Biochemist: The target is a bacterial thioredoxin-dependent peroxiredoxin: MNSETIRGIIIGKPAPAFTLQDNSGNFFNFLESIKVSPAILVFYLGDFTPVCTKQLCDYRDHIEQFHNLGMQLFGISKNDRASHKKFAEEHRFPFPLLTDPNNKVAKQYGCSSLFMLGNISRAVFIVNTKGIILYRYIEPTIITRRTSNDLVKVVHQLRENKLI

The starting antibody Fv is: VH: QVQLQQPGTELVKPGASVKLSCKASGYTFTDYLMHWVKQRPGQGLEWIGHIYPGGEETNYNEKFKRMATLTVDKSSSTAYMQLSSLTSEDSAVYYCARLSDDGFYYLDYWGQGTSVTVSS VL: EIQMTQTTSSLSASLGDRVTISCRASQDINKELNWYQQKPDGTVKLLIYYASNLASGVPSRFSGSGSGTDYSLTISNLEQEDIATYFCQQSLIILITFGGGTKLEIK

The two are predicted to dock like this:
Amino acid sequence: MNSETIRGIIIGKPAPAFTLQDNSGNFFNFLESIKVSPAILVFYLGDFTPVCTKQLCDYRDHIEQFHNLGMQLFGISKNDRASHKKFAEEHRFPFPLLTDPNNKVAKQYGCSSLFMLGNISRAVFIVNTKGIILYRYIEPTIITRRTSNDLVKVVHQLRENKLI
Amino acid sequence: QVQLQQPGTELVKPGASVKLSCKASGYTFTDYLMHWVKQRPGQGLEWIGHIYPGGEETNYNEKFKRMATLTVDKSSSTAYMQLSSLTSEDSAVYYCARLSDDGFYYLDYWGQGTSVTVSS
Amino acid sequence: EIQMTQTTSSLSASLGDRVTISCRASQDINKELNWYQQKPDGTVKLLIYYASNLASGVPSRFSGSGSGTDYSLTISNLEQEDIATYFCQQSLIILITFGGGTKLEIK
Repeated sequence: MNSETIRGIIIGKPAPAFTLQDNSGNFFNFLESIKVSPAILVFYLGDFTPVCTKQLCDYRDHIEQFHNLGMQLFGISKNDRASHKKFAEEHRFPFPLLTDPNNKVAKQYGCSSLFMLGNISRAVFIVNTKGIILYRYIEPTIITRRTSNDLVKVVHQLRENKLI
Repeated sequence: QVQLQQPGTELVKPGASVKLSCKASGYTFTDYLMHWVKQRPGQGLEWIGHIYPGGEETNYNEKFKRMATLTVDKSSSTAYMQLSSLTSEDSAVYYCARLSDDGFYYLDYWGQGTSVTVSS
Repeated sequence: EIQMTQTTSSLSASLGDRVTISCRASQDINKELNWYQQKPDGTVKLLIYYASNLASGVPSRFSGSGSGTDYSLTISNLEQEDIATYFCQQSLIILITFGGGTKLEIK
């Protein structure tokens, strides 16, 4: 494998397990959480940054579409709990923001490259209730993002084939 | 060197079942997803499903879920696909193919295919 | 499902020609696009992965390009051994799909 190319955890393999603290101070066990419903994992670069704010606000504004499709959504970044709490309160995000110290979980999901010097690419994963990765999207630039329409379209395709 | 060995032909009567084999060698069988692909004569390729031999997790194309069952035998490094309740529309070549392990999603090695003929 | 369209089902060309085979996806697939070669005997080989990466052992006369919904495979100096059917395949989501194939013949 070329170490300069990071493509994320390959589709069809088990998603790495993790436990992280959310913006409310609760500990979130990922594998237990997805037993109830499939999850959209949103790895973002940082709280209060323009592209990340636009991305997460888009998901907030369309959250009922995700819920009607049976999907959970989680934001994940290296920011501490206090930052996540403030960010979520200011924008009224209806989904948890998880603290990933030093981007450890993001690296396990393959969201970094040597070109990024340990920083991560913006990424989205969809994981089913069996813990299998069904979709990955690693943004090629720091200015691009998946829209709620992009993700809803993918979820519809997965549901139509009974993969979620 | 990586090899996926499949039997060349199977002749099957309508309504019967067949179990197709794909014997892998030259790599760690449990580390790579194994995919199955159908090709009817003169037509394109259709994905049937895949199995991860390490944990035996499967995912299927819904079109094939009622007739195809994917299994593995780790001790012999062999993947199997059982096809049940066969009709003439199931006459096709069936390939096994290994998914890469380099972070990109592509089928890097293919078996030679098993030609299944369903005839009355 | 993501539909992959190869509008040209059959193509004839002369030895030494530059040949381009097109593939269109029904949605943006972010270069998650592979090309396979199927020889007349049914043997299938990977040629190109992630739109433009040449697979190991594949001659440099093969190249791939594209982004978004539109992709192509180019053979820059057609040889007799290139008689085959060429399939594109997307892998953006777990339900992978293939194009209908383009059969290349030498006239």

Structural biologist: Every structure and binding change here comes from a model's prediction of the interface, not from measurement.

Biochemist: Numbering each chain sequentially, and calling antibody residues heavy or light, what does heavy E57Y/light N30G/light I93G do?

Structural biologist: Heavy E57 lies against target I132, light N30 hydrogen-bonds to target Y137, and light I93 touches target Y135 and Q157. The design comes out far behind in the prediction, with no reliable binding geometry. The glycines probably remove packing and loosen the loops, but no replacement can be blamed individually.

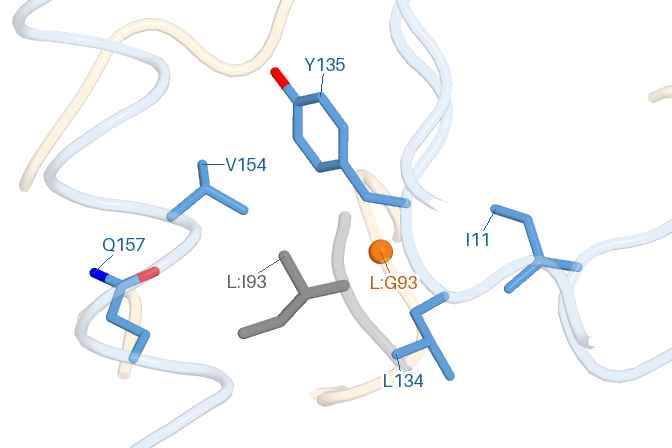
Light I93G near target L134, Y135 and Q157, with the old side chain gray, the new one orange and target residues blue. These views use one predicted model apiece and draw its polar contacts as dashes; the text goes by what most predictions agree on, which may be fewer bonds.

Biochemist: What about light E32Y alone?

Structural biologist: Light E32 forms a salt bridge with target R7. Tyrosine brings a large predicted loss, and the model cannot place the antibody with confidence. Either the missing charge or the added bulk could be responsible.

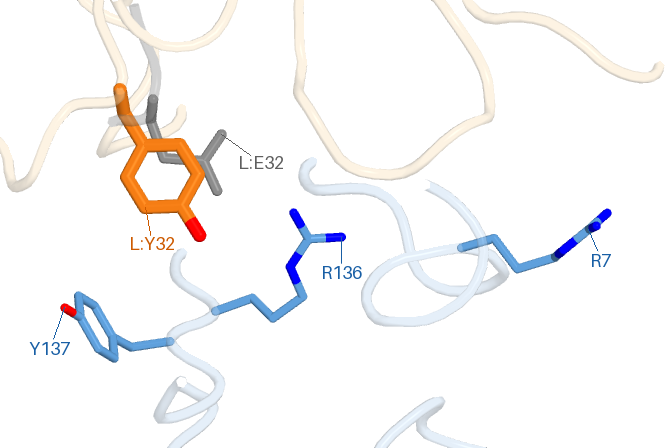
Light E32Y near target R7, R136 and Y137.

Biochemist: And the smaller light E32A?

Structural biologist: Starting from the same bridge to target R7, alanine is also strongly disfavored by the calculation, and the pose is uncertain. Since large and small neutral residues both fare badly, the negative charge is probably what matters.

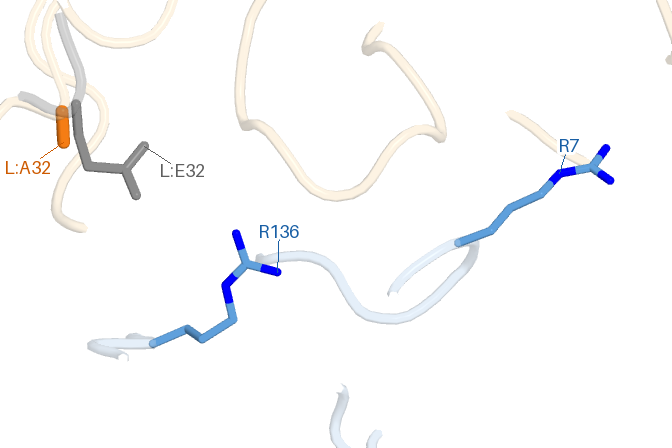
Light E32A beside target R7 and R136.

Biochemist: How does heavy D101E fare?

Structural biologist: Heavy D101, in CDR-H3, pairs with the positive charge of target K13. The prediction is essentially level, so the starting design remains the incumbent. Glutamate keeps the salt bridge, and the flexible lysine presumably accommodates its extra length.

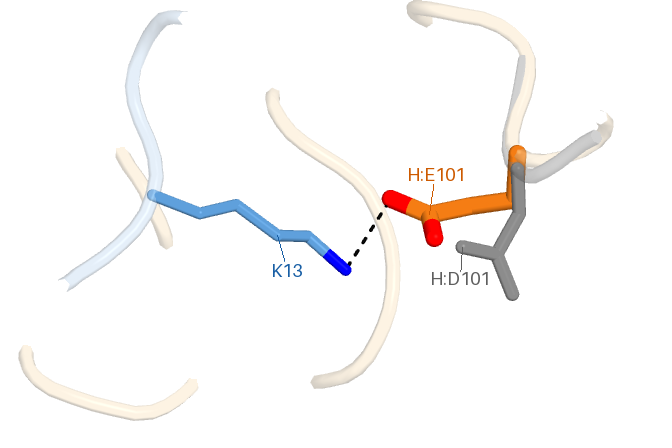
Heavy D101E beside target K13.

Biochemist: What happens with heavy F104L/light Y50K/light L95I?

Structural biologist: Heavy F104 rests against target T5 and R7, light Y50 against target R7, and light L95 against target N161. The combination is predicted to diminish binding sharply, leaving no dependable pose. Removing the aromatic rings around that arginine while adding a positive charge is a plausible cause, though the effects are not separated.

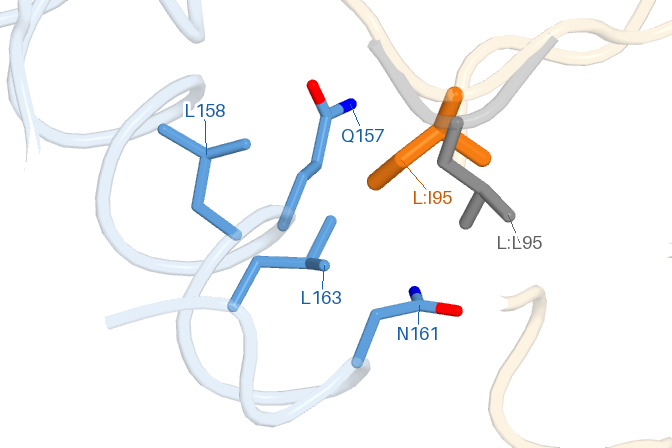
Light L95I near target Q157, L158, N161 and L163.

Biochemist: And light N30K?

Structural biologist: Light N30, in CDR-L1, both touches and hydrogen-bonds to target Y137. Predicted binding hardly moves, and the incumbent stays. Lysine keeps the packing, drops the hydrogen bond and sits near the like charge of target R146. Light L92 also leaves target Y137, but a new backbone hydrogen bond between heavy G103 and target R7 may compensate.

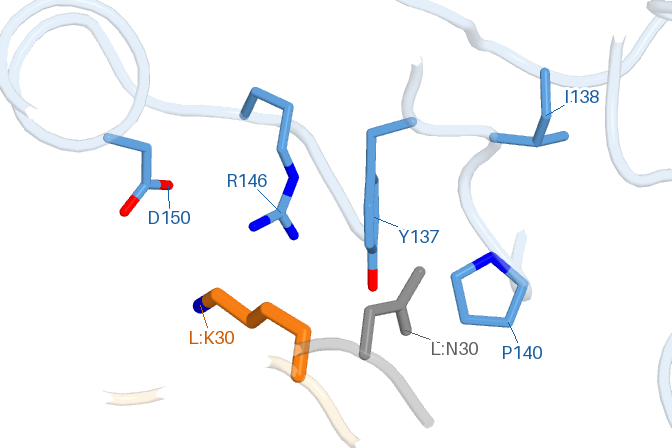
Light N30K near target Y137, P140 and R146.

Biochemist: What does heavy D101W do?

Structural biologist: It replaces the aspartate bridging to target K13, and the predicted loss is large. No trustworthy pose emerges. Since glutamate is tolerated, this position probably needs an acid, lacks room for tryptophan, or both.

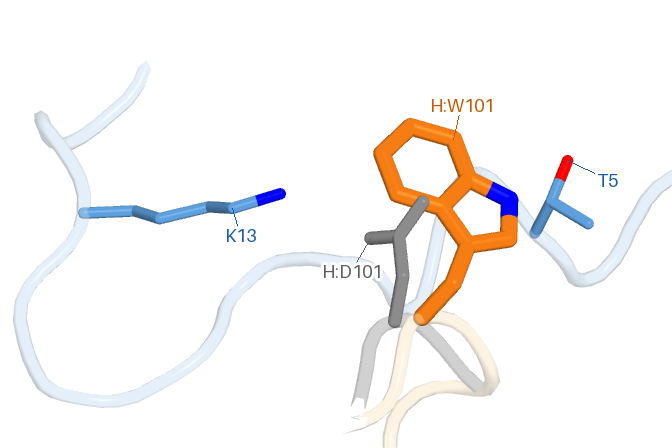
Heavy D101W near target T5 and K13.

Biochemist: How about heavy L99Q?

Structural biologist: Heavy L99, in CDR-H3, makes a nonpolar contact with target I10. Glutamine comes out far ahead in the prediction, making this design the incumbent. Its amide hydrogen-bonds to the backbone of target I11, while heavy N59 gains contact with target L163 and heavy Y105 loses target I10. The likely benefit is satisfying a backbone polar group, which leucine's side chain cannot do.

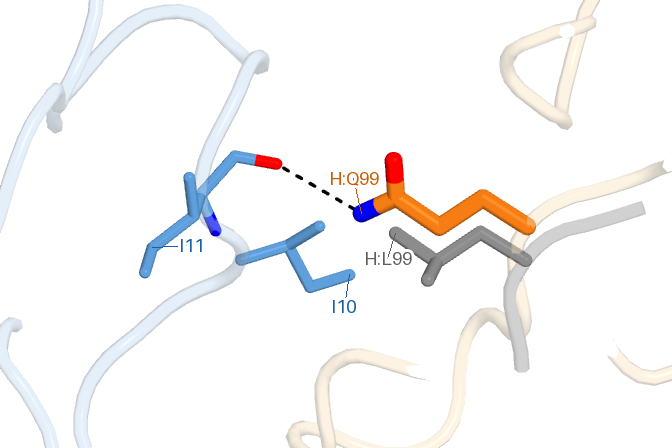
Heavy L99Q beside target I10 and I11.

Biochemist: On that background, what about heavy Y52F?

Structural biologist: Heavy Y52, in CDR-H2, lies against target K13 and P14. The calculation shows no clear preference, so tyrosine stays. Phenylalanine retains contact only with target K13, suggesting that the hydroxyl contributes little overall.

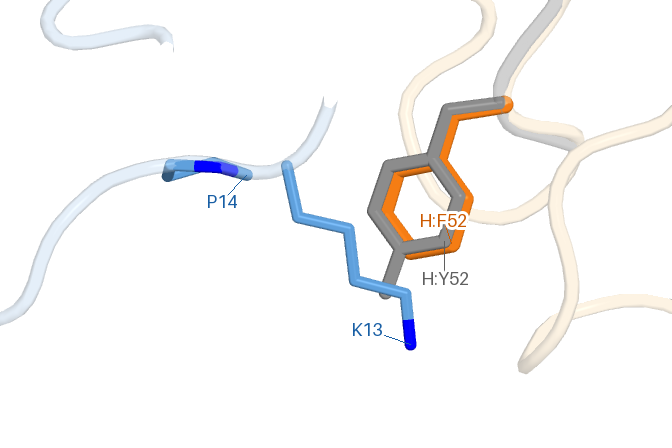
Heavy Y52F beside target K13 and P14.

Biochemist: And light L92V?

Structural biologist: Light L92, in CDR-L3, touches target Y135 and Y137. Valine is predicted to boost binding and is carried forward. It touches only target Y135, so the contacts do not explain the gain. Its beta-branched shape may suit an extended backbone beside the target's strand.

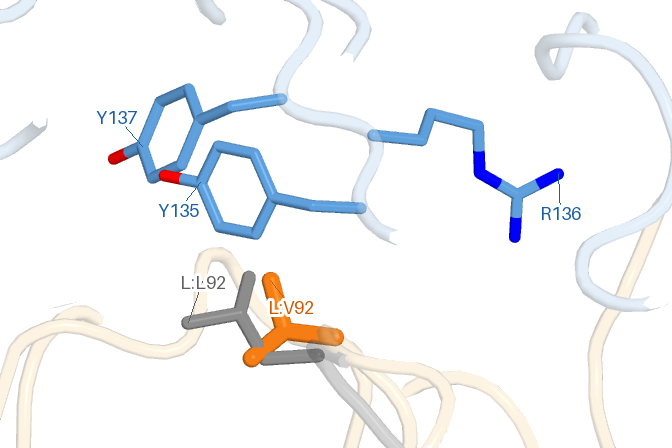
Light L92V near target Y135, R136 and Y137.

Biochemist: What comes of heavy Y52R/light N30W/light Y50L?

Structural biologist: In the incumbent, heavy Y52 meets target K13 and P14. Light N30 touches target Y137 and hydrogen-bonds to the target's I138 backbone, while light Y50 packs against and hydrogen-bonds to target R7. The calculation strongly disfavors this design and settles on no convincing pose. Arginine near a lysine, lost hydrogen bonds and tryptophan's bulk could each contribute.

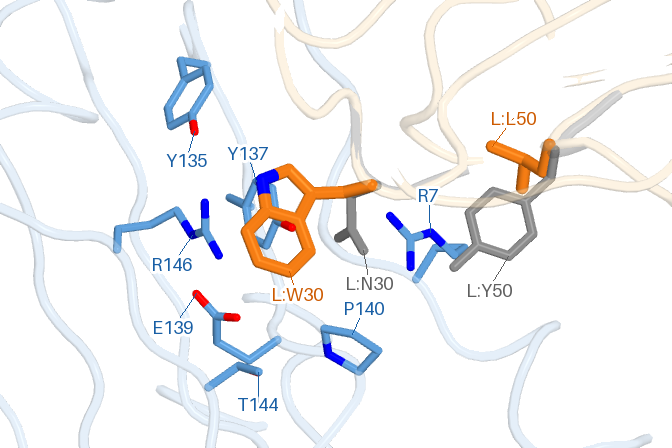
Light N30W/light Y50L, overlaid on the earlier design's pose, near target R7, Y137 and P140.

Biochemist: What about heavy G103T/light N30F/light S91Y?

Structural biologist: Heavy G103 makes a backbone hydrogen bond with target R136, light N30 engages target Y137 and I138, and light S91 only grazes target I11. The result is a large predicted loss, with the placement unresolved. Every replacement adds bulk, so crowding is plausible, but I cannot say where.

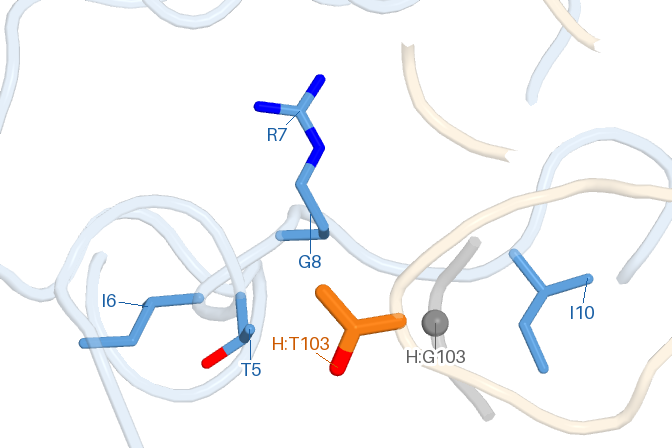
Heavy G103T, overlaid on the earlier design's pose, near target I6, R7 and G8.

Biochemist: How does heavy D101E behave in the current incumbent?

Structural biologist: The aspartate still pairs with target K13, and the prediction is again about even, so it stays. Glutamate preserves the bridge, reinforcing the inference that charge matters more than exact length.

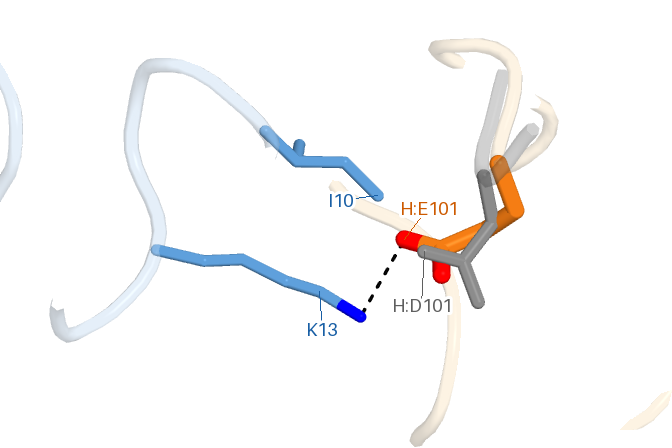
Heavy D101E near target I10 and K13.

Biochemist: And light D28V?

Structural biologist: Light D28, in CDR-L1, touches target Y137 and hydrogen-bonds to it. Valine comes out far behind in the prediction. It keeps the packing but loses the bond. Light S26 gains a backbone hydrogen bond to target K153 and light N30 reaches target P140, yet these apparently cannot substitute for a polar partner to the tyrosine.

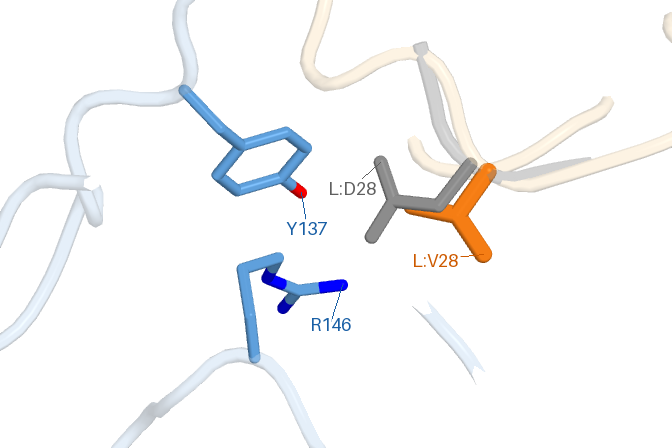
Light D28V beside target Y137 and R146.

Biochemist: What does heavy L33G do?

Structural biologist: Heavy L33, in CDR-H1, covers target G12 and K13. Glycine is predicted to diminish binding. It makes no consistent contact, although heavy H50 now meets target G12. Target R7 also loses its packing with heavy F104 and light Y50 and its bridge to light E32, so leucine may help seat the whole antibody.

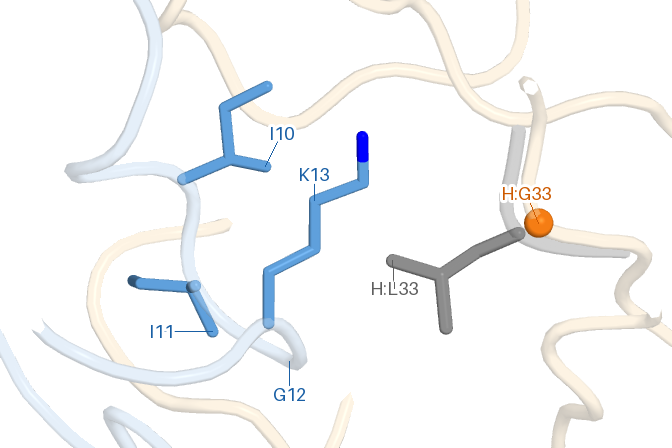
Heavy L33G near target I11, G12 and K13.

Biochemist: How about heavy E56D/heavy E57I/heavy Y105E?

Structural biologist: In the incumbent, neither CDR-H2 glutamate contacts the target consistently, and heavy Y105 rests on target I11. The design is favored by the calculation and becomes the incumbent. Heavy D56 stays unengaged, while heavy I57 packs against target P14 and I132. Heavy E105 still touches target I11, hydrogen-bonds to its backbone and forms a salt bridge with target R136. Light Y50 loses its packing against target R7. Both the nonpolar contact and the charge pairing could help, but neither is isolated.

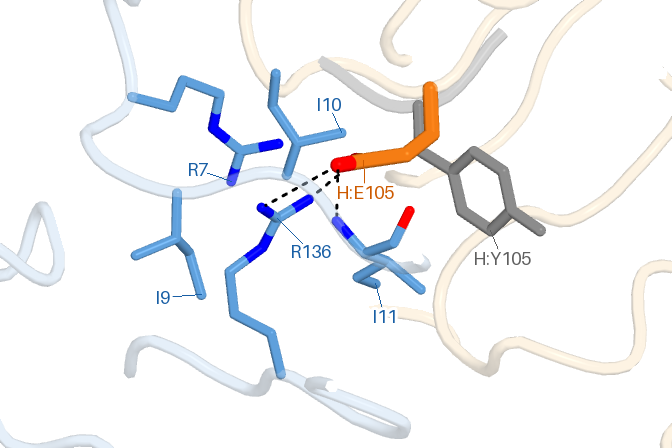
Heavy Y105E near target R7, I11 and R136.

Biochemist: Which design is best overall?

Structural biologist: The one carrying heavy E56D/E57I/L99Q/Y105E and light L92V, which has a confidently modelled interface and a large predicted gain over the start: VH: QVQLQQPGTELVKPGASVKLSCKASGYTFTDYLMHWVKQRPGQGLEWIGHIYPGGDITNYNEKFKRMATLTVDKSSSTAYMQLSSLTSEDSAVYYCARQSDDGFEYLDYWGQGTSVTVSS VL: EIQMTQTTSSLSASLGDRVTISCRASQDINKELNWYQQKPDGTVKLLIYYASNLASGVPSRFSGSGSGTDYSLTISNLEQEDIATYFCQQSVIILITFGGGTKLEIK

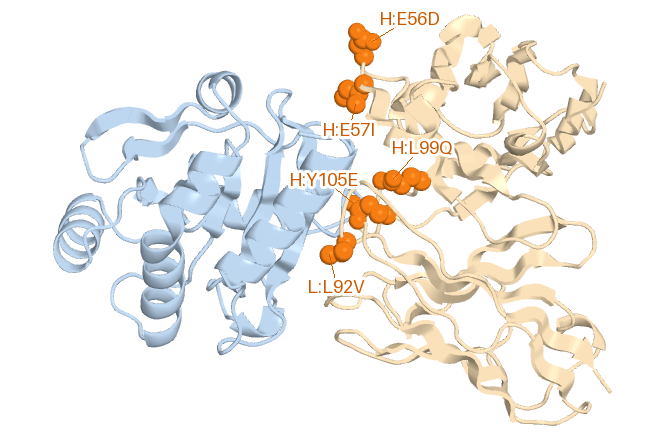
The whole final complex, with the target pale blue, the antibody pale orange and side chains that differ from the start as orange spheres.

Biochemist: What does this target want from a binder?

Structural biologist: The predictions favor acids facing its basic residues: light E32 for target R7 and R136, aspartate or glutamate at heavy 101 for target K13, and possibly heavy E105 for target R136. They also favor hydrogen-bond partners, notably heavy Q99 for the target's I11 backbone and light D28 for target Y137.

Nonpolar packing surrounds these contacts. Heavy L33 and an aromatic ring at heavy 52 cover the target's loop around K13, with heavy I57 alongside. Light V92, I93 and I94 follow the target's L134 to R136 strand, adding backbone hydrogen bonds, with valine preferred over leucine at light 92.

The predictions argue against removing the acids at light 28, light 32 or heavy 101, or cutting heavy 33 down to glycine. Less certainly, because those replacements come in groups, they also disfavor stripping the aromatic rings from around target R7 or adding bulk at heavy 103 and light 91.